Nanobody substitutions at a site on Arabidopsis WDR55

A phenylalanine presents its ring from a strand of Arabidopsis thaliana WD repeat-containing protein 55 (WDR55), in a site whose loops mix hydrophobic and acidic side chains. A 123-residue nanobody and its mutants are compared at this site. All structures and binding effects are model predictions, and experiments might show something different.

Target sequence: MEIDLGANAFGIDFHPSTNLVAAGLIDGHLHLYRYDSDSSLVRERKVRAHKESCRAVRFIDDGQRIVTASADCSILATDVETGAQVAHLENAHEDAVNTLINVTETTIASGDDKGCVKIWDTRQRSCSHEFNAHEDYISGMTFASDSMKLVVTSGDGTLSVCNLRTSKVQSQSEFSEDELLSVVIMKNGRKVICGTQNGTLLLYSWGFFKDCSDRFVDLAPNSVDALLKLDEDRLITGCDNGIISLVGILPNRIIQPIGSHDYPIEDLALSHDKKFLGSTAHDSMLKLWNLEEILEGSNVNSGNASGAAEDSDSDNDGMDLDNDPSKSSKGSKRKTKSKANTLNATNNFFADL

Starting nanobody: DVQLVESGGGLVQPGGSLRLSCAASGFTFNSYYVSWFRQAPGKEREFIGAISQTGVQTYYADSEKGRFTISRDNSKNTLYLQMNSLRPEDTAVYYCAAQRRYYNGFPSFYDYWGQGTLVTVSS

Predicted complex (target, then binder):
Amino acid sequence: MEIDLGANAFGIDFHPSTNLVAAGLIDGHLHLYRYDSDSSLVRERKVRAHKESCRAVRFIDDGQRIVTASADCSILATDVETGAQVAHLENAHEDAVNTLINVTETTIASGDDKGCVKIWDTRQRSCSHEFNAHEDYISGMTFASDSMKLVVTSGDGTLSVCNLRTSKVQSQSEFSEDELLSVVIMKNGRKVICGTQNGTLLLYSWGFFKDCSDRFVDLAPNSVDALLKLDEDRLITGCDNGIISLVGILPNRIIQPIGSHDYPIEDLALSHDKKFLGSTAHDSMLKLWNLEEILEGSNVNSGNASGAAEDSDSDNDGMDLDNDPSKSSKGSKRKTKSKANTLNATNNFFADL
Amino acid sequence: DVQLVESGGGLVQPGGSLRLSCAASGFTFNSYYVSWFRQAPGKEREFIGAISQTGVQTYYADSEKGRFTISRDNSKNTLYLQMNSLRPEDTAVYYCAAQRRYYNGFPSFYDYWGQGTLVTVSS
Repeated sequence: MEIDLGANAFGIDFHPSTNLVAAGLIDGHLHLYRYDSDSSLVRERKVRAHKESCRAVRFIDDGQRIVTASADCSILATDVETGAQVAHLENAHEDAVNTLINVTETTIASGDDKGCVKIWDTRQRSCSHEFNAHEDYISGMTFASDSMKLVVTSGDGTLSVCNLRTSKVQSQSEFSEDELLSVVIMKNGRKVICGTQNGTLLLYSWGFFKDCSDRFVDLAPNSVDALLKLDEDRLITGCDNGIISLVGILPNRIIQPIGSHDYPIEDLALSHDKKFLGSTAHDSMLKLWNLEEILEGSNVNSGNASGAAEDSDSDNDGMDLDNDPSKSSKGSKRKTKSKANTLNATNNFFADL
Repeated sequence: DVQLVESGGGLVQPGGSLRLSCAASGFTFNSYYVSWFRQAPGKEREFIGAISQTGVQTYYADSEKGRFTISRDNSKNTLYLQMNSLRPEDTAVYYCAAQRRYYNGFPSFYDYWGQGTLVTVSS
């Protein structure tokens, strides 16, 4: 399901418990959309949050509030139910704020275009930590809650690890010879995966951050602007050719397409129940992809699984449709026609490779 | 000192071809998306197209599809625009611009701009 936002979105985040998704727009607006499993995607609210681009968005306080960050160097909190401004941190950074991430229930991290990272207490509305490890824009952040460490990537081609207990930059990688654009933690905290401008994924072993331990080079040579962890073995990539893919890590492989935009992917997020993937791109579109249907169909090489939604794992060899003996048709089994629409978008996506 | 310097403009007949260049200095050229815009007299700047940092991905305005080709040479810090089948309506000042992330031709999001080169298409 998809909707035209009327302007490009930078950031997207899903409500932690309800069917709401938020988008921060290039014109400074914050949009809220309500969705359902029946492909309904309706704008519930539009807020003029910032005078300049709204570059990042995150739900806080169990989804009661939304924090936005802007090119105007400010951070704003908005009440979800009323749309009213709750807090405004003018001059939160000296430069455009381009990233936000939840750290704990009461703290968030922000990163700016010049490499400054700040940690904010949302109750006191104050900066508790500041890290200046980078010489270029902050591109991605991810948090390891067990050790209270923030992993930060930058356009300066390095990754840093900021220790929130000691308030120090604990380590920083060597220059990777390319910009680092995105980051996730996988393998139960043992690996840190970074997307790069040239399309390579760099794999770092936790605690050994000087250089990567492995490289996944089989992706297209398009920048990996977004990474999203699906589980401990699989991630989702979003690239500047508009392609969204499911990717396996150790063993490293491209598993399947998920979807596409005609323009660079800007951001990816998962719904609270992990049934939908949300994507934004430089086409002013918000797209929601039904992951249950897409991933279920990936194990079936049959044509139409008119009962493809029929099995979590049952009723056939996991590739077959309700009314056809998938065994008798050369393994071509299938999914419903609504799934076919999703698969068609995916198939068109691969035609460009 | 950041500079983007366009060249290769001039007078050309309808149906002719022209190649514009944009020489970049003072910043890390291969870290930027680079774009061409144009501005006809009395009109707003119009997006023509853009090319990714490595050159593997290009984007074009619908109106310019098929006639114009964007390329870059990162070893020379230079952006190019090949224009074919030129029409009098293509008469404009042509600008190159650079941005760290592609924002679909929004002029306010470009970090650096050139001074422009005039292209005149007439008999």

Numbering runs sequentially along each chain, without an antibody scheme. The starting nanobody's CDR3 covers that phenylalanine, target F10, while CDR1 and CDR2 meet the target's loops. Substitutions are always in the nanobody, and each mutant is compared with the parent, the best design up to that point.

S31K/R100Y replaces a CDR1 serine hydrogen-bonded to target E179 and a CDR3 arginine that forms salt bridges with target D136 and E179 while lying against Y137. The mutant ranks worse. It has no reliable pose, so contacts cannot explain the result, although losing the arginine's charge pairing is a plausible contributor.

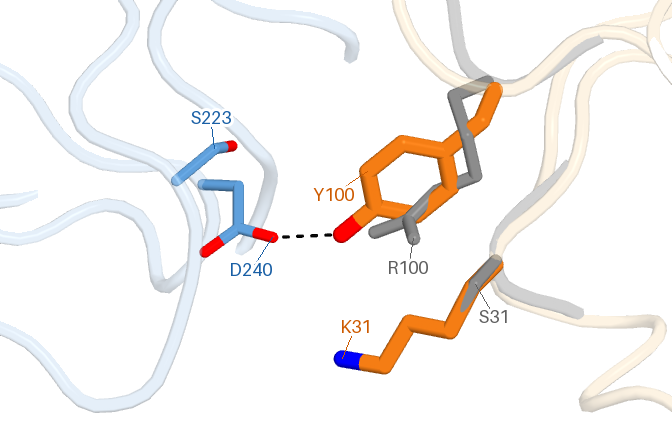
S31K/R100Y is shown with target S223 and D240, with old side chains gray, new ones orange and target residues blue. Here and below, any dashes link polar atoms that lie close in one sampled model; the text goes by what most predictions agree on, which may be fewer bonds.

V56Y/F106Y changes a CDR2 valine resting on target P221 and a CDR3 phenylalanine touching target I26. It comes out ahead in the prediction and becomes the parent. In a shifted pose both contacts persist, while Y56 adds target N222 and Y106 adds target N8. Tyrosine may suit these mixed polar and nonpolar surfaces, though neither substitution can be credited alone.

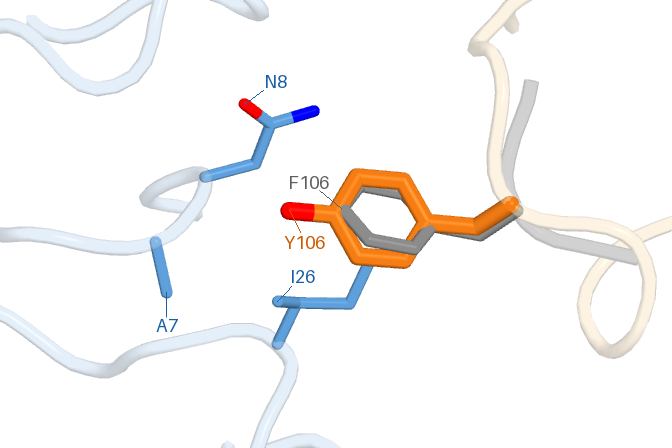
F106Y is shown with target A7, N8 and I26.

F109R puts a charge in place of a CDR3 ring lying against target I26 and S53. This mutant ranks far worse, and its placement on the target is uncertain. Arginine is costly to remove from water and probably matches the nonpolar isoleucine poorly.

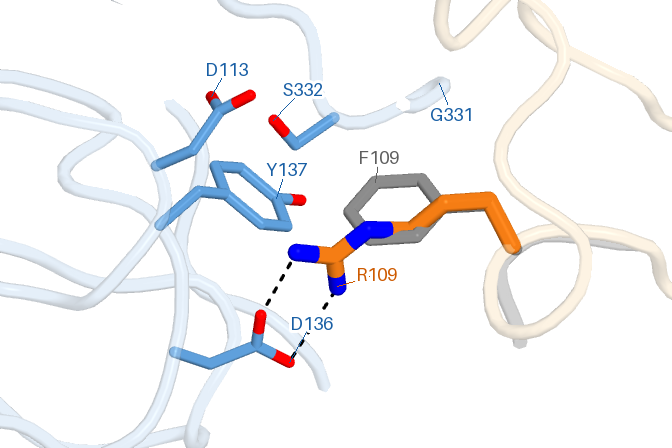
F109R is shown with target D113, D136 and Y137.

R100Q exchanges the arginine that pairs with target D136 and E179 for a shorter, neutral amide. It comes out far behind in the prediction. No dependable pose emerges, but the single substitution suggests that charge and reach matter beside these acidic loops.

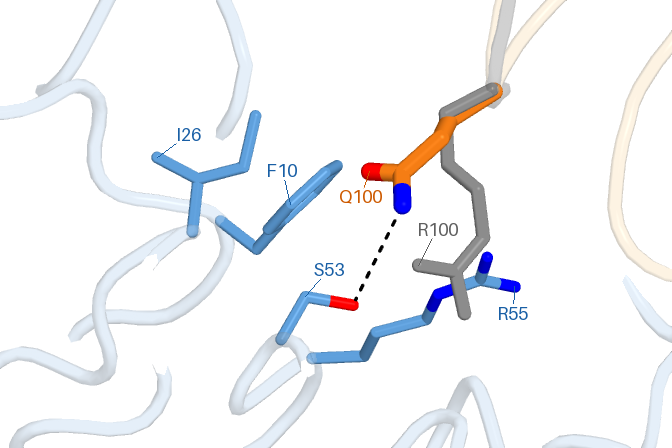
R100Q appears with target F10, I26, S53 and R55.

N104F replaces a CDR3 asparagine that only grazes target N8 in the parent. The mutant ranks better and is carried forward. The pose adjusts, with F104 against target P264, nanobody Y102 reaching target D225 and nanobody Y103 meeting target N8. Proline offers a good surface for an aromatic ring, which likely contributes to the gain.

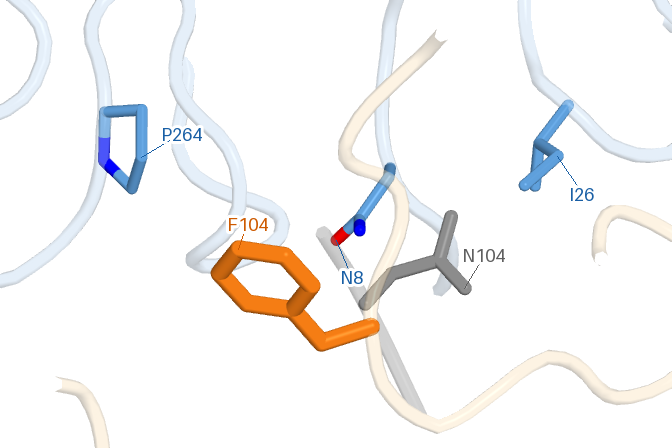
N104F is shown with target N8, I26 and P264.

S31E turns the serine hydrogen-bonded to target E179 into an acid. The result ranks worse than the parent. E31 sits close to target E179 in a shifted pose, and nanobody Y103 loses target N8 and I26. Repulsion between the carboxylates is the likely cause.

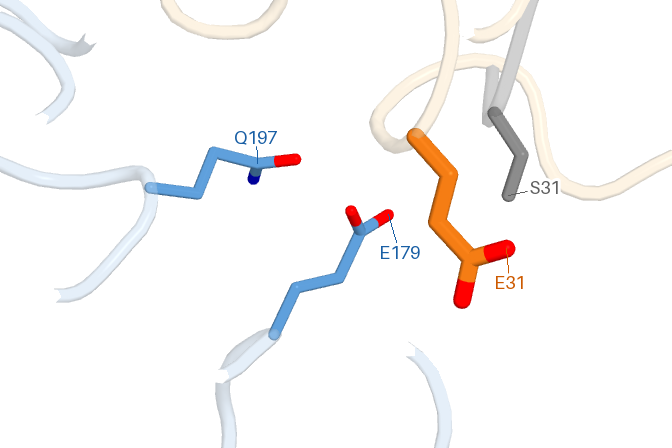
S31E appears with target E179 and Q197.

R100H places an imidazole ring where arginine engages target D136, E179 and Y137. It comes out behind in the prediction. H100 still touches Y137 and hydrogen-bonds to E179, but both salt bridges disappear, as does the bond from nanobody S31 to E179. Keeping part of the arginine's role may explain why histidine costs less than glutamine did.

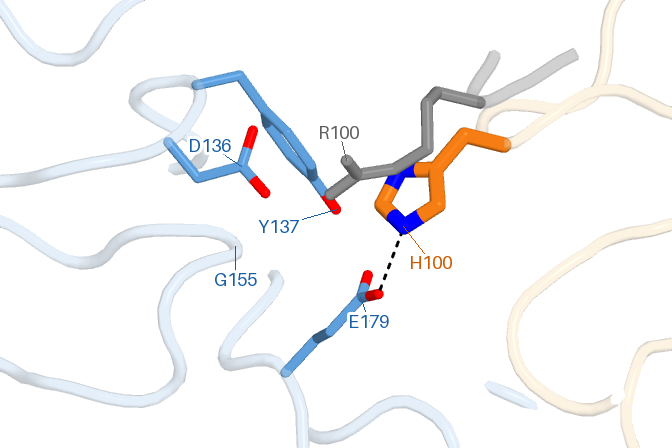
R100H is shown with target D136, Y137, G155 and E179.

Q53Y alters a CDR2 glutamine that touches and hydrogen-bonds to target Q197. This mutant ranks better and becomes the parent. Y53 spans target Q197 and S223, and as the pose moves, nanobody T54 meets target N198 and bonds to the P221 backbone. The broader contact apparently outweighs the hydrogen bonds lost to target Q197 and N222.

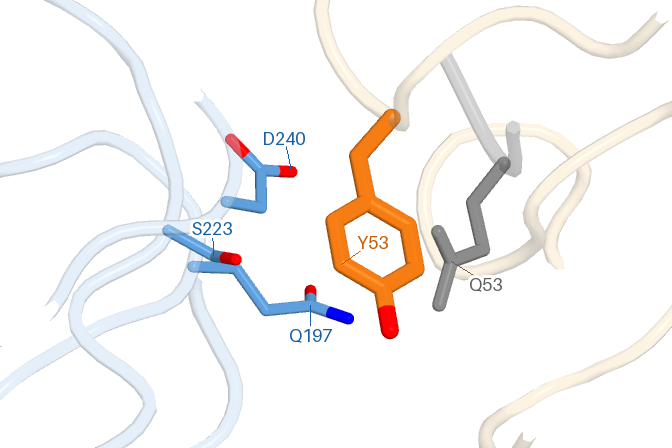
Q53Y appears with target Q197, S223 and D240.

F104L/P107I changes the ring on target P264 and a CDR3 proline with no persistent target contact. The ranking is essentially unchanged, and the parent stays. The pose shifts, but L104 still covers P264 and its backbone bonds to target H282, while I107 finds no lasting partner. A nonpolar side chain may therefore suffice at position 104, though the accompanying substitution leaves this open.

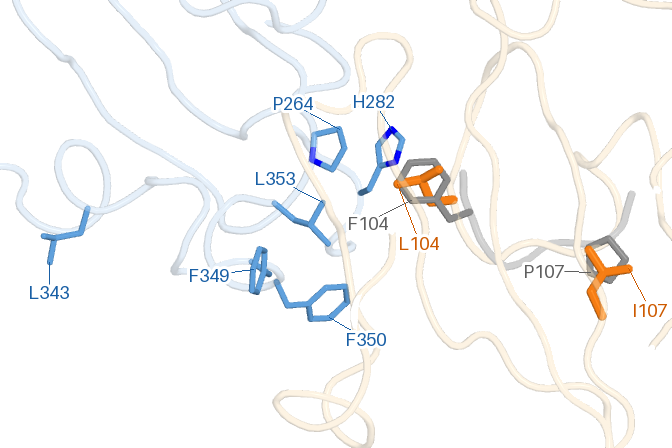
F104L/P107I is shown with target P264, H282, L343 and F349.

Y33R/F109I replaces a CDR1 tyrosine hydrogen-bonded to target D240 and the phenylalanine now lying against target F10 and I26. The pair comes out far behind in the prediction, without a trustworthy pose. Although arginine could in principle pair with D240, two rings leave the interface at once, and either loss could be responsible.

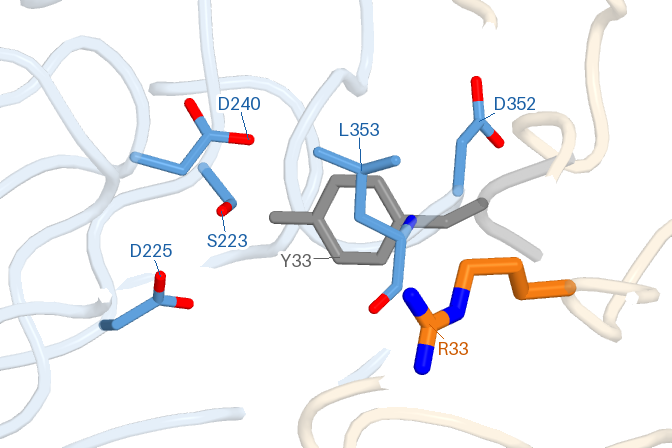
Y33R appears with target S223, D225 and D240.

Y33M/Y102H changes the same partner of target D240, along with a CDR3 tyrosine that touches target F10 and R55 and hydrogen-bonds to R55 and D113. The mutant ranks worse. In an altered pose, both new residues contact the target's C-terminal region instead, M33 at T336 and K337 and H102 at T336. These contacts seem a poor exchange for those of the tyrosines.

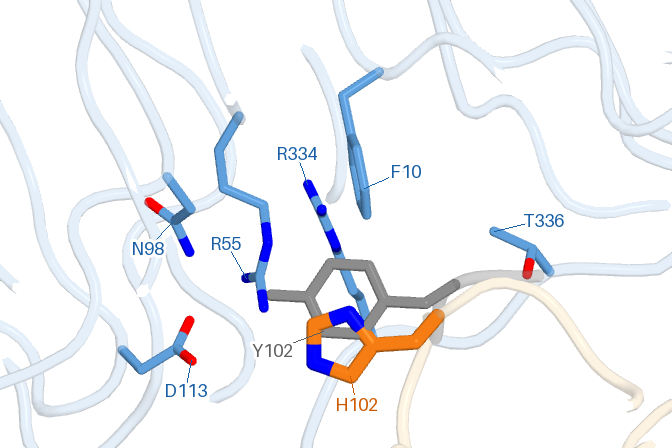
Y102H is shown with target F10, R55, D113 and T336.

Y33W/Y103F enlarges the ring beside target D240 and removes the hydroxyl from a CDR3 tyrosine that contacts target N8, A9, F10 and H282 and bonds to the A9 backbone. It comes out ahead in the prediction, and both substitutions are kept. With a shift in pose, W33 lies against target D240 and P264, and F103 sits among target N8, F10, I26, E266 and H282. Nanobody R100 also gains a bond to the target G155 backbone. Better packing plausibly compensates for the tyrosines' hydrogen bonds, but each substitution's share is unknown.

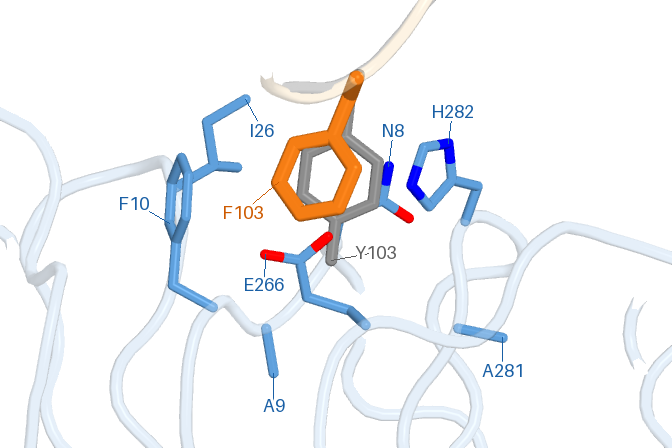
Y103F appears with target N8, F10, I26, E266 and H282.

F104N restores the starting asparagine where phenylalanine now covers target Y263 and P264. The mutant ranks far worse. N104 touches target Y263, H282 and F349 and bonds to the H282 backbone, but in the changed pose neither it nor nanobody W33 contacts P264. Together with the phenylalanine and leucine results, this suggests that the target proline favors a nonpolar partner.

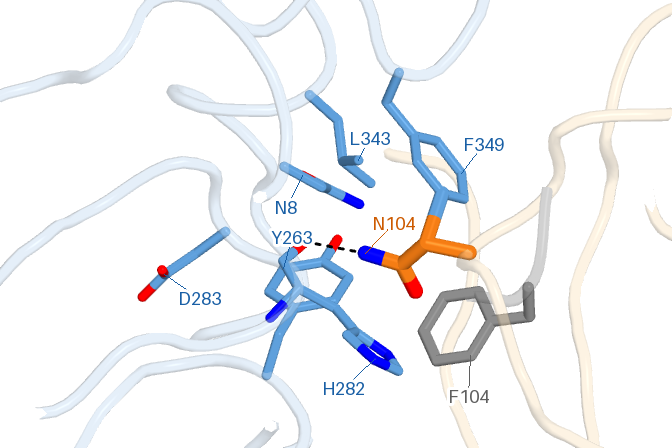
F104N is shown with target Y263, H282 and F349.

Y102I/F103Y removes the tyrosine bonded to target R55 and D113 and returns a hydroxyl to the ring among target N8, F10, I26, E266 and H282. It comes out far behind in the prediction. I102 contacts target H282 instead, while Y103 bonds to target E266 and leaves N8. Nanobody R101 also ends up near the like-charged target R55. Since earlier parents tolerate Y103, losing Y102 is the likelier cause, although no mutant isolates it.

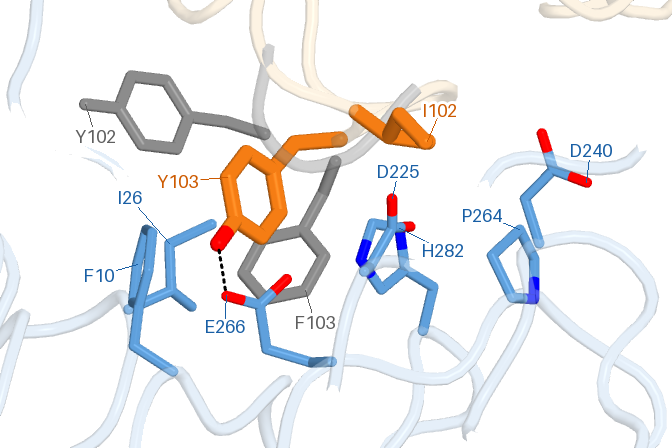
Y102I/F103Y appears with target F10, I26, E266 and H282.

The best design of the series carries Y33W/Q53Y/V56Y/Y103F/N104F/F106Y. It ranks far better than the starting nanobody, and its interface is predicted with confidence.

Final nanobody: DVQLVESGGGLVQPGGSLRLSCAASGFTFNSYWVSWFRQAPGKEREFIGAISYTGYQTYYADSEKGRFTISRDNSKNTLYLQMNSLRPEDTAVYYCAAQRRYFFGYPSFYDYWGQGTLVTVSS

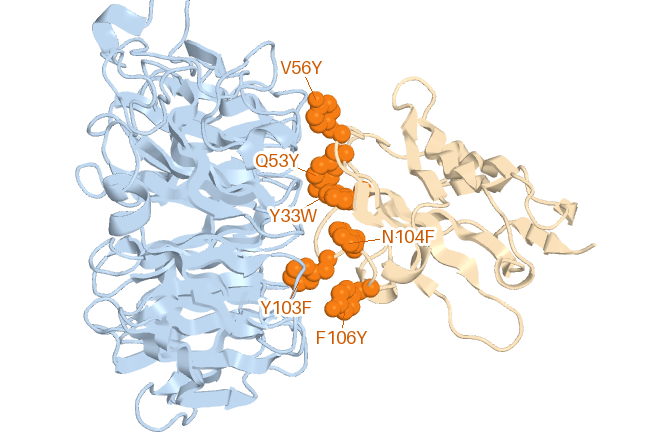
The final complex shows the target in pale blue, the nanobody in pale orange and the substituted side chains as orange spheres.

The predictions favor a binder with an aromatic CDR3, in which Y102, F103 and F109 surround target F10 and Y106 meets target I26. Nanobody position 104 does best with a nonpolar side chain against target P264. Polar anchors complement this packing: arginine at 100 for target D136 and E179, tyrosine at 102 for target R55 and D113, and a small hydrogen-bonding residue at 31 for E179. Rings also appear to suit CDR1 and CDR2, most clearly Y53 against target Q197 and S223, with W33 and Y56 supported only through paired substitutions. The predictions disfavor an acid at 31, a charge such as arginine at 109, asparagine at 104, replacement of R100 and, less certainly, loss of the rings at 33 and 102.